# Refining a minibinder against D-ribose pyranase

The binder in this tutorial covers a patch of helices and loops on D-ribose pyranase from Shewanella pealeana. The surface mixes nonpolar side chains, including leucine, valine and proline, with polar groups and exposed backbone. The binder itself is a helical protein of 81 residues.

Target sequence: MNKHALLNADMNYLAATLGHTDEVTICDAGLPIPAQVKRIDLALTHGVPSFIATVKVWLATSQIEGIVLAQEFADVSPECHQALLAEIEAEQQATGRTFSVEYISHEAFKQRTGHSRAVIRTGECTPYANVIFKTGVVF

Starting binder sequence: SSNLSPAERQARWREAGETIYVLLMMGSGERIRRMIIKILREEGLTEEVVEAQIKYYEAAGEEGMAEIYRRILAFIEELAQ

Co-folded model of the target and the binder:
């Protein structure tokens, strides 16, 4: 079986089955992923693909209504945090929507990922470069 | 675009490669294919440039990016069918 076809089927299934308020996590290479949560592993090697590249594609292909971040993200990794918020602001401008932004402790963040429909793992090595997307209505 | 330094162009090609890779992993629908084609055109990623990028990353020891560009080449070749 072709690995490409299998991976596409997994991503297509995720996109087709997301409901309003379902959550999807995009994470750095090191975030612990609970065994019971669907893992979609994009990582090819250290740093590839980047967190921001993956976020940009998700925003371009999915409707969100908000994000959840670890409180530690802004202080430990300010450049990546600012880049993420710039992508969120750009999406708000493009769609005319306002997205919620919620900060929780990293420990609470890890527990909340257990409720995600899937965790999409990147190759990103920046600490705390993780986001939980809350799925919005298309209409 | 026409006034980019070589380093700036290379950085854009790196970002474009990562973006296309994630798009390929998202799905195979017509919308995704059109998004990839648009990026290839805007960034000047012709078949010849993509082949050169593979060699560039191989020589730099960046096997992850080399693999990405091999997948991009496969996509371009499929379009020719």
């Amino acid at each position: 079986m072709n690995k490409h076809a299998l991976l596409n089927a997994d991503m297509n299934y995720l996109a087709a089955t997301l409901g309003h308020t379902d959550e999807v996590t995009i994470c750095d290479a090191g975030l612990p992923i609970p065994a019971q949560v669907k893992r979609i592993d994009l990582a090819l090697t250290h740093g590839v693909p980047s967190f921001i590249a993956t976020v940009k594609v998700w925003l371009a292909t999915s409707q969100i209504e908000g994000i959840v971040l670890a409180q530690e993200f802004a202080d430990v990794s300010p450049e990546c945090h600012q880049a993420l918020l710039a992508e969120i602001e750009a999406e708000q401008q493009a769609t005319g929507r306002t997205f919620s932004v919620e900060y929780i402790s990293h420990e609470a963040f890890k527990q909340r990922t257990g409720h995600s429909r899937a965790v999409i793992r990147t190759g990103e090595c920046t600490p705390y470069a993780n986001v939980i997307f809350k799925t919005g209505v298309v209409f | 675009s026409s006034n980019l330094s070589p380093a700036e162009r290379q950085a854009r090609w790196r970002e474009a490669g990562e973006t296309i890779y994630v798009l390929l992993m998202m799905g195979s629908g017509e919308r995704i294919r059109r998004m990839i084609i648009k990026i290839l055109r805007e960034e000047g990623l012709t078949e010849e440039v993509v082949e050169a990028q593979i060699k560039y990353y191989e020589a730099a020891g960046e096997e992850g990016m080399a693999e990405i560009y091999r997948r991009i080449l496969a996509f371009i070749e499929e379009l020719a069918q």

Each step makes one or two substitutions in the reference, meaning the best design so far. All structures and changes in binding described here come from computation, not measurement.

## Step 1: E18->Q + G29->S

With E18->Q + G29->S in place, the target is predicted to be engaged better than by the starting design. On binder helix 1, E18 hydrogen-bonds to both the backbone and the side chain of target S50, while Q18 keeps only the backbone bond. Binder position 29 lies in a loop and makes no lasting contact as either residue.

Glutamine is about the size of glutamate but neutral, so it may be easier to withdraw from water. The contacts alone do not explain the gain, however, and either substitution could be responsible. Both enter the reference.

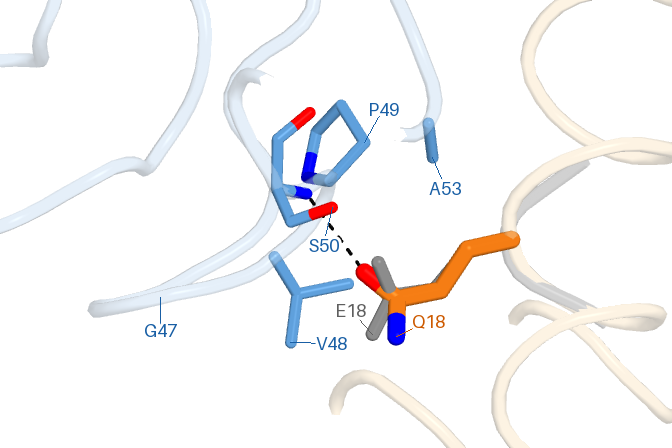
E18->Q is shown near target G47, V48, P49, S50 and A53, with the old side chain gray, the new one orange and target residues blue. Dashes in these pictures mark polar contacts in a single prediction; only those that persist from model to model count as bonds in the text.

## Step 2: I76->L + E77->R

As a variant of the reference, I76->L + E77->R is modelled as an about equally effective binder. Both positions lie on binder helix 4, and neither engages the target before or after. Elsewhere, the backbone of binder M25 gains a hydrogen bond to target N8, while binder Y21 loses contact with target L42. Even a charge reversal seems to matter little here, probably because it lies outside the interface. The reference stays.

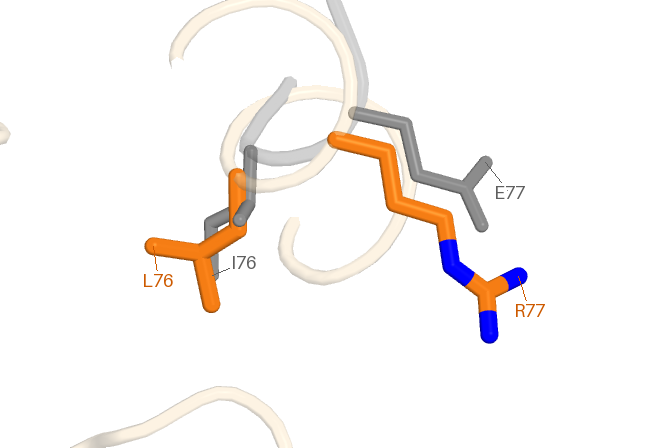
I76->L + E77->R is shown, with no target residue near enough to draw.

## Step 3: M35->F + R71->Q

Applied to the reference, M35->F + R71->Q is predicted to disfavor binding. On binder helix 2, M35 rests against target T61, whereas F35 meets target A60 instead. On helix 4, Q71 preserves the hydrogen bond and packing that R71 makes with target H4.

New contacts form with target H4, N8 and V48, but binder M26 parts from target T61 and binder Y21 from target L42. A rigid ring may fit this spot less well than flexible methionine, though the lost charge at binder position 71 could also matter. Neither substitution is kept.

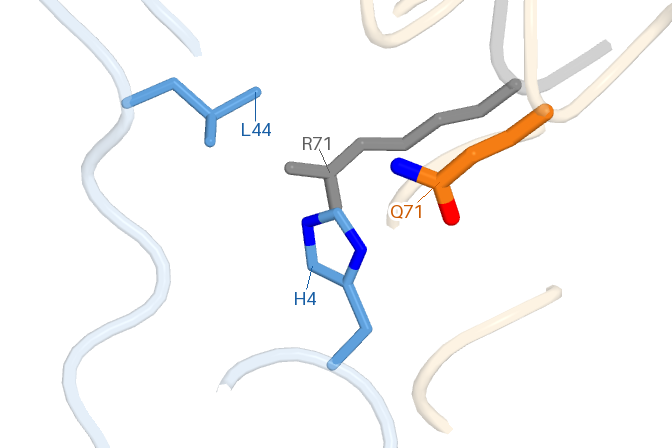
R71->Q is shown beside target H4 and L44.

## Step 4: G64->L + R71->T

With G64->L + R71->T in place, predicted engagement of the target is far worse than with the reference. On binder helix 4, G64 only grazes target L44 and T45, and R71 hydrogen-bonds to target H4. The variant cannot be placed reliably on the target, so its contacts are unknown.

Glycine lets a helix approach a surface closely, and leucine may crowd the target loop. Threonine is also much shorter than arginine and less suited to a helix. The pair is discarded.

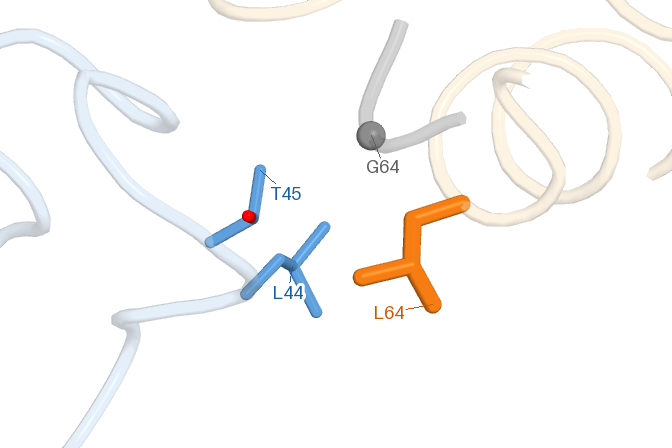
G64->L is shown next to target L44 and T45.

## Step 5: M25->Q + E47->R

As a variant of the reference, M25->Q + E47->R is computed to be a slightly stronger binder. On binder helix 1, M25 lies against target L7 and L42. Q25 keeps the L42 contact and trades L7 for target N8, which it both touches and hydrogen-bonds. Binder position 47, on helix 3, has no persistent contact in either form.

Glutamine plausibly suits this mixed site because its stem can lie along a leucine while its amide pairs with an asparagine. An indirect effect of R47 remains possible. Both substitutions are carried forward.

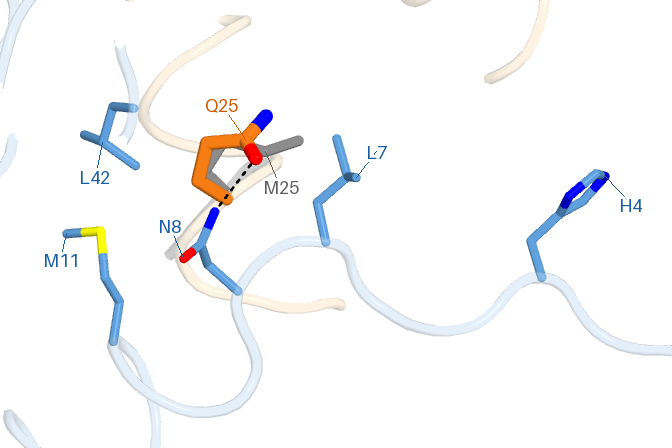
M25->Q is shown among target H4, L7, N8, M11 and L42.

## Step 6: R31->Y + M65->H

Applied to the reference, R31->Y + M65->H slightly disfavors predicted binding. On binder helix 2, Y31 hydrogen-bonds to the backbone of target A60, as R31 does. On helix 4, H65 takes over from methionine against target V48. The binder backbone at positions 24 to 26 gains hydrogen bonds to target N8 and N12, while binder M35 loses target T61.

Polar histidine may be a poorer partner for valine, but the contacts give no clear cause for so small a decline. The reference is unchanged.

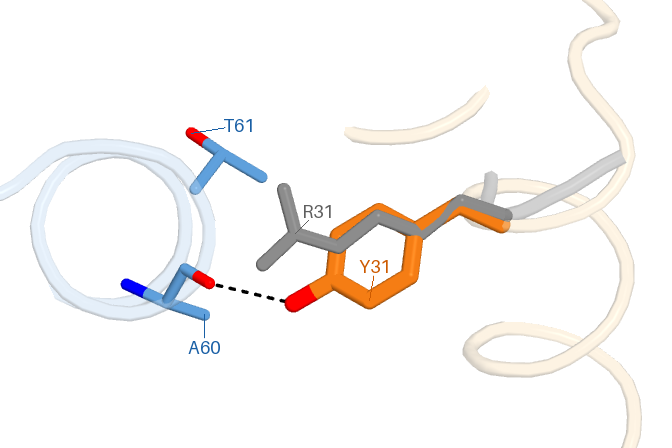
R31->Y is shown with target A60 and T61.

## Step 7: Q18->E + Q25->M

With Q18->E + Q25->M in place, the target is expected to be engaged worse than by the reference. Both substitutions restore starting residues. Binder E18 regains its bond to the side chain of target S50. Binder M25 still touches target L42 but bonds to target N8 only through its backbone, and nearby binder residues add contacts with target H4, N8 and N12.

Added hydrogen bonds evidently do not guarantee a better prediction. Since binder S29 and R47 remain, the result supports the glutamines as a pair, without separating them. Both glutamines stay.

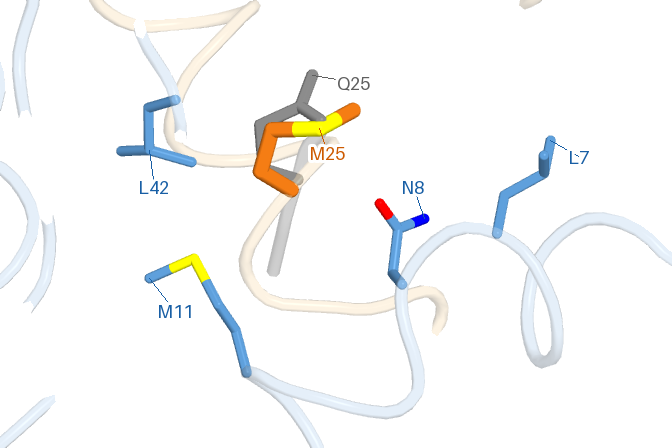
Q25->M is shown near target L7, N8, M11 and L42.

## Step 8: Q18->Y + T19->V

As a variant of the reference, Q18->Y + T19->V is predicted to be a far weaker binder. In the reference, binder Q18 bonds to the backbone of target S50, and binder T19 brushes target A53 and V57. No dependable arrangement of the complex emerges for the variant. Tyrosine may be too bulky beside the target's S50 loop, whereas valine is close to threonine in shape, although this step cannot apportion the loss. Both are dropped.

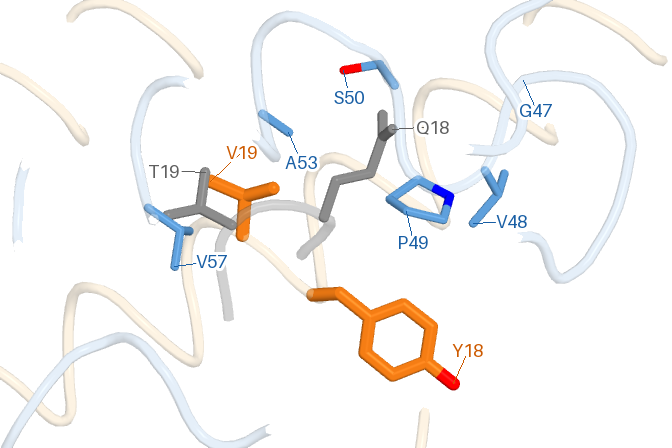
Q18->Y + T19->V is shown with target G47, V48, P49, S50, A53 and V57.

## Step 9: A11->R

Applied to the reference, A11->R is roughly binding-neutral in the prediction. This position on binder helix 1 has no regular partner on the target as either residue. Elsewhere, binder E15 loses its salt bridge to target K56, and binder R71 approaches the like-charged target K3. New contacts from binder G27 to target N8 and from binder M35 to target A60 may compensate. The reference keeps alanine.

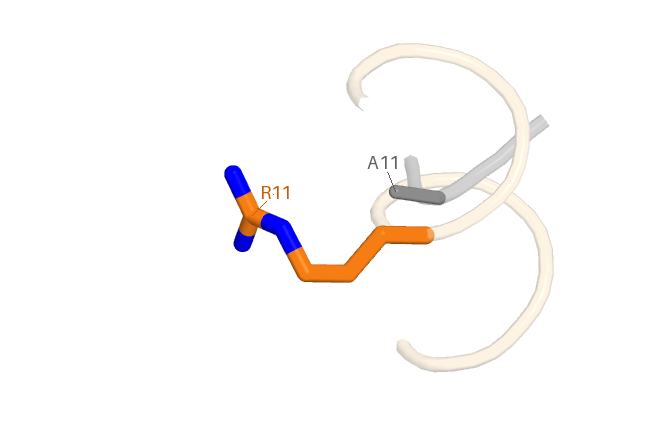
A11->R is shown, with no target residue within drawing range.

## Step 10: Q18->D + I68->A

With Q18->D + I68->A in place, the target is predicted to be engaged about as well as by the reference. Binder D18 bonds to the backbone and side chain of target S50 and nestles against P49, S50 and A53. On binder helix 4, I68 covers target L44 and V48, but A68 scarcely reaches L44. Binder R33 also meets target M1 and the like-charged K3, and binder M35 loses target T61.

A snug aspartate may offset lost nonpolar contact, or both changes may be minor. Either way, negative charge is not ruled out at binder position 18. Neither substitution is adopted.

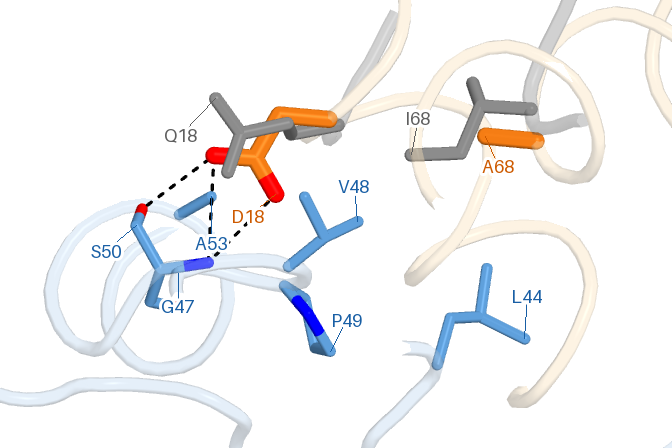
Q18->D + I68->A is shown with target L44, G47, V48, P49, S50 and A53.

## Step 11: A60->K + E78->R

As a variant of the reference, A60->K + E78->R is computed to bind about equally well. Binder position 60, on helix 3, stays clear of the target. On helix 4, E78 has a glancing contact with target H4 that R78 lacks. Binder helix 1 picks up contacts with target H4, N8 and L42, to no evident benefit. The new charges probably remain in water, and the reference stands.

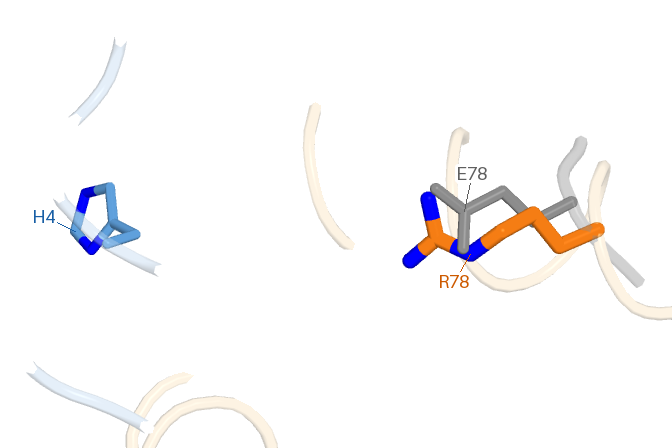
E78->R is shown with target H4.

## Step 12: Q25->Y + R71->F

Applied to the reference, Q25->Y + R71->F is expected to disfavor binding. Binder Y25 spreads over target L7, M11, I40 and L42 and bonds to the backbone of target D41, but gives up target N8. Binder R71 only skims target L44 in this reference, and F71 only skims target K3.

Despite further new contacts elsewhere, binder E15 loses its salt bridge to target K56 and binder Y21 loses target L44. Accommodating the ring at position 25 may shift helix 1, though F71 could contribute too. The pair is set aside.

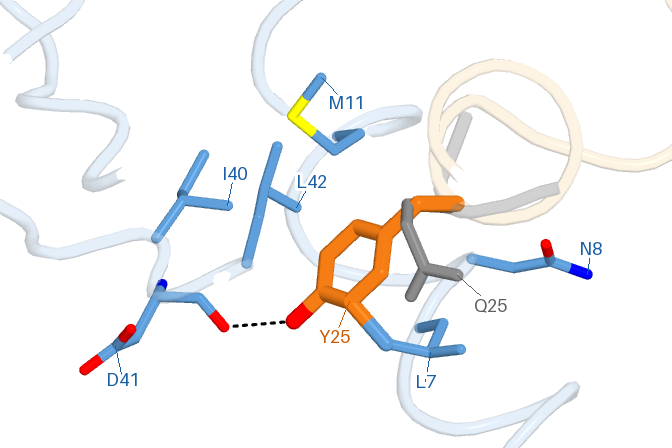
Q25->Y is shown among target L7, N8, M11, I40, D41 and L42.

## Step 13: Q18->Y + M35->T

With Q18->Y + M35->T in place, modelled engagement is far worse than with the reference. Beforehand, binder Q18 bonds to the backbone of target S50 and binder M35 leans on target T61. Afterward, the binder's position is too uncertain to assign contacts. Y18 is shared with the similar outcome in step 8, making it the likelier cause, although it is never tested alone. Neither substitution is retained.

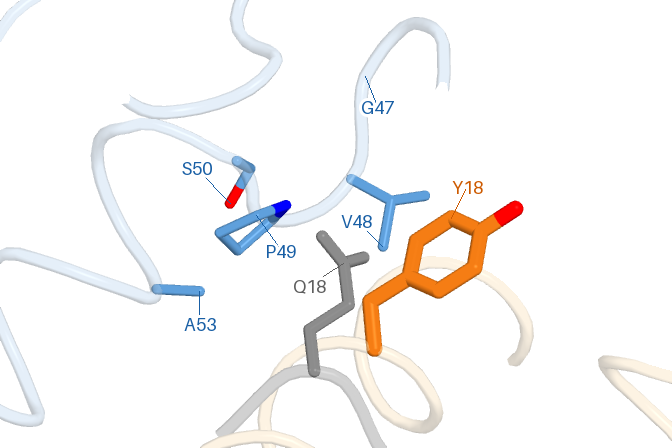
Q18->Y is shown beside target G47, V48, P49, S50 and A53.

## Step 14: T19->M

As a variant of the reference, T19->M is predicted to be a stronger binder. On binder helix 1, T19 hardly reaches target A53 and V57, whereas M19 settles against both and against target K56. Binder E15, Q18 and V22 add contacts with target K56, P49 and L42 respectively, while binder M26 loses target V57.

Here the gain belongs to a single substitution. Long, flexible methionine probably covers nonpolar surface that threonine leaves open, and it also suits a helix better. M19 joins the reference.

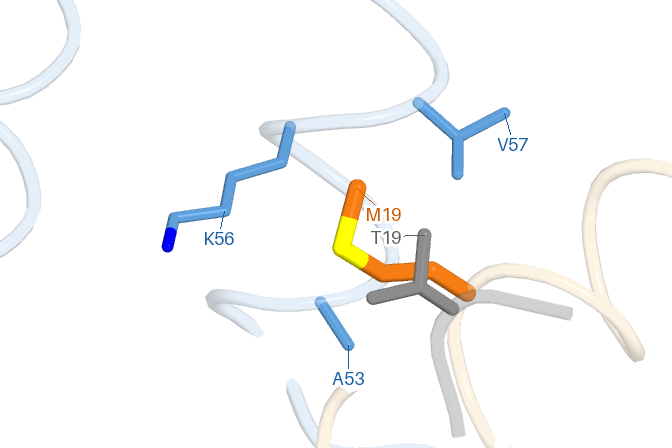
T19->M is shown with target A53, K56 and V57.

## The resulting design

The best design overall comes from step 14 and carries E18->Q + T19->M + M25->Q + G29->S + E47->R. It is predicted to bind far better than the starting design, with a confidently modelled interface.

Final binder sequence: SSNLSPAERQARWREAGQMIYVLLQMGSSERIRRMIIKILREEGLTREVVEAQIKYYEAAGEEGMAEIYRRILAFIEELAQ

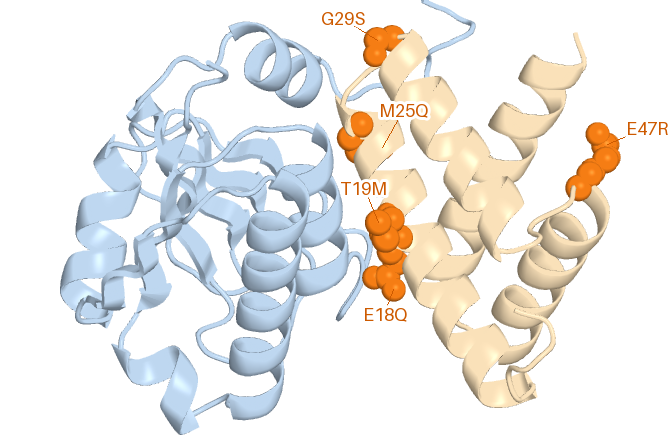
The final complex is shown with the target pale blue, the binder pale orange and side chains that differ from the start as orange spheres.

## What this target wants from a binder

The predictions favor an interface carried by binder helix 1, with a largely nonpolar center. Methionine at position 19, against target A53, K56 and V57, has the most direct support. Binder Y21, V22, L23 and M26 together cover target M11, L42, L44, P49, T54, V57, W58 and T61, although no alternatives to them are tested.

Around this center, the predictions favor modestly sized polar side chains. Glutamine at binder position 18 reaches the backbone of target S50, with aspartate apparently tolerated, and glutamine at position 25 sits by target N8. Acidic binder E15 pairs with target K56. On the flanks, binder R31 and M35 meet target A60 and T61, while nonpolar binder M65 and I68 meet target V48 and L44.

The choices to avoid, with the caveat that each appears only in paired substitutions, are chiefly tyrosine at binder position 18 and leucine in place of G64. Aromatic rings at binder positions 25 and 35 and replacements of R71 also accompany weaker predicted binding. Changes made solely outside the interface or at its fringe leave the prediction about where it is.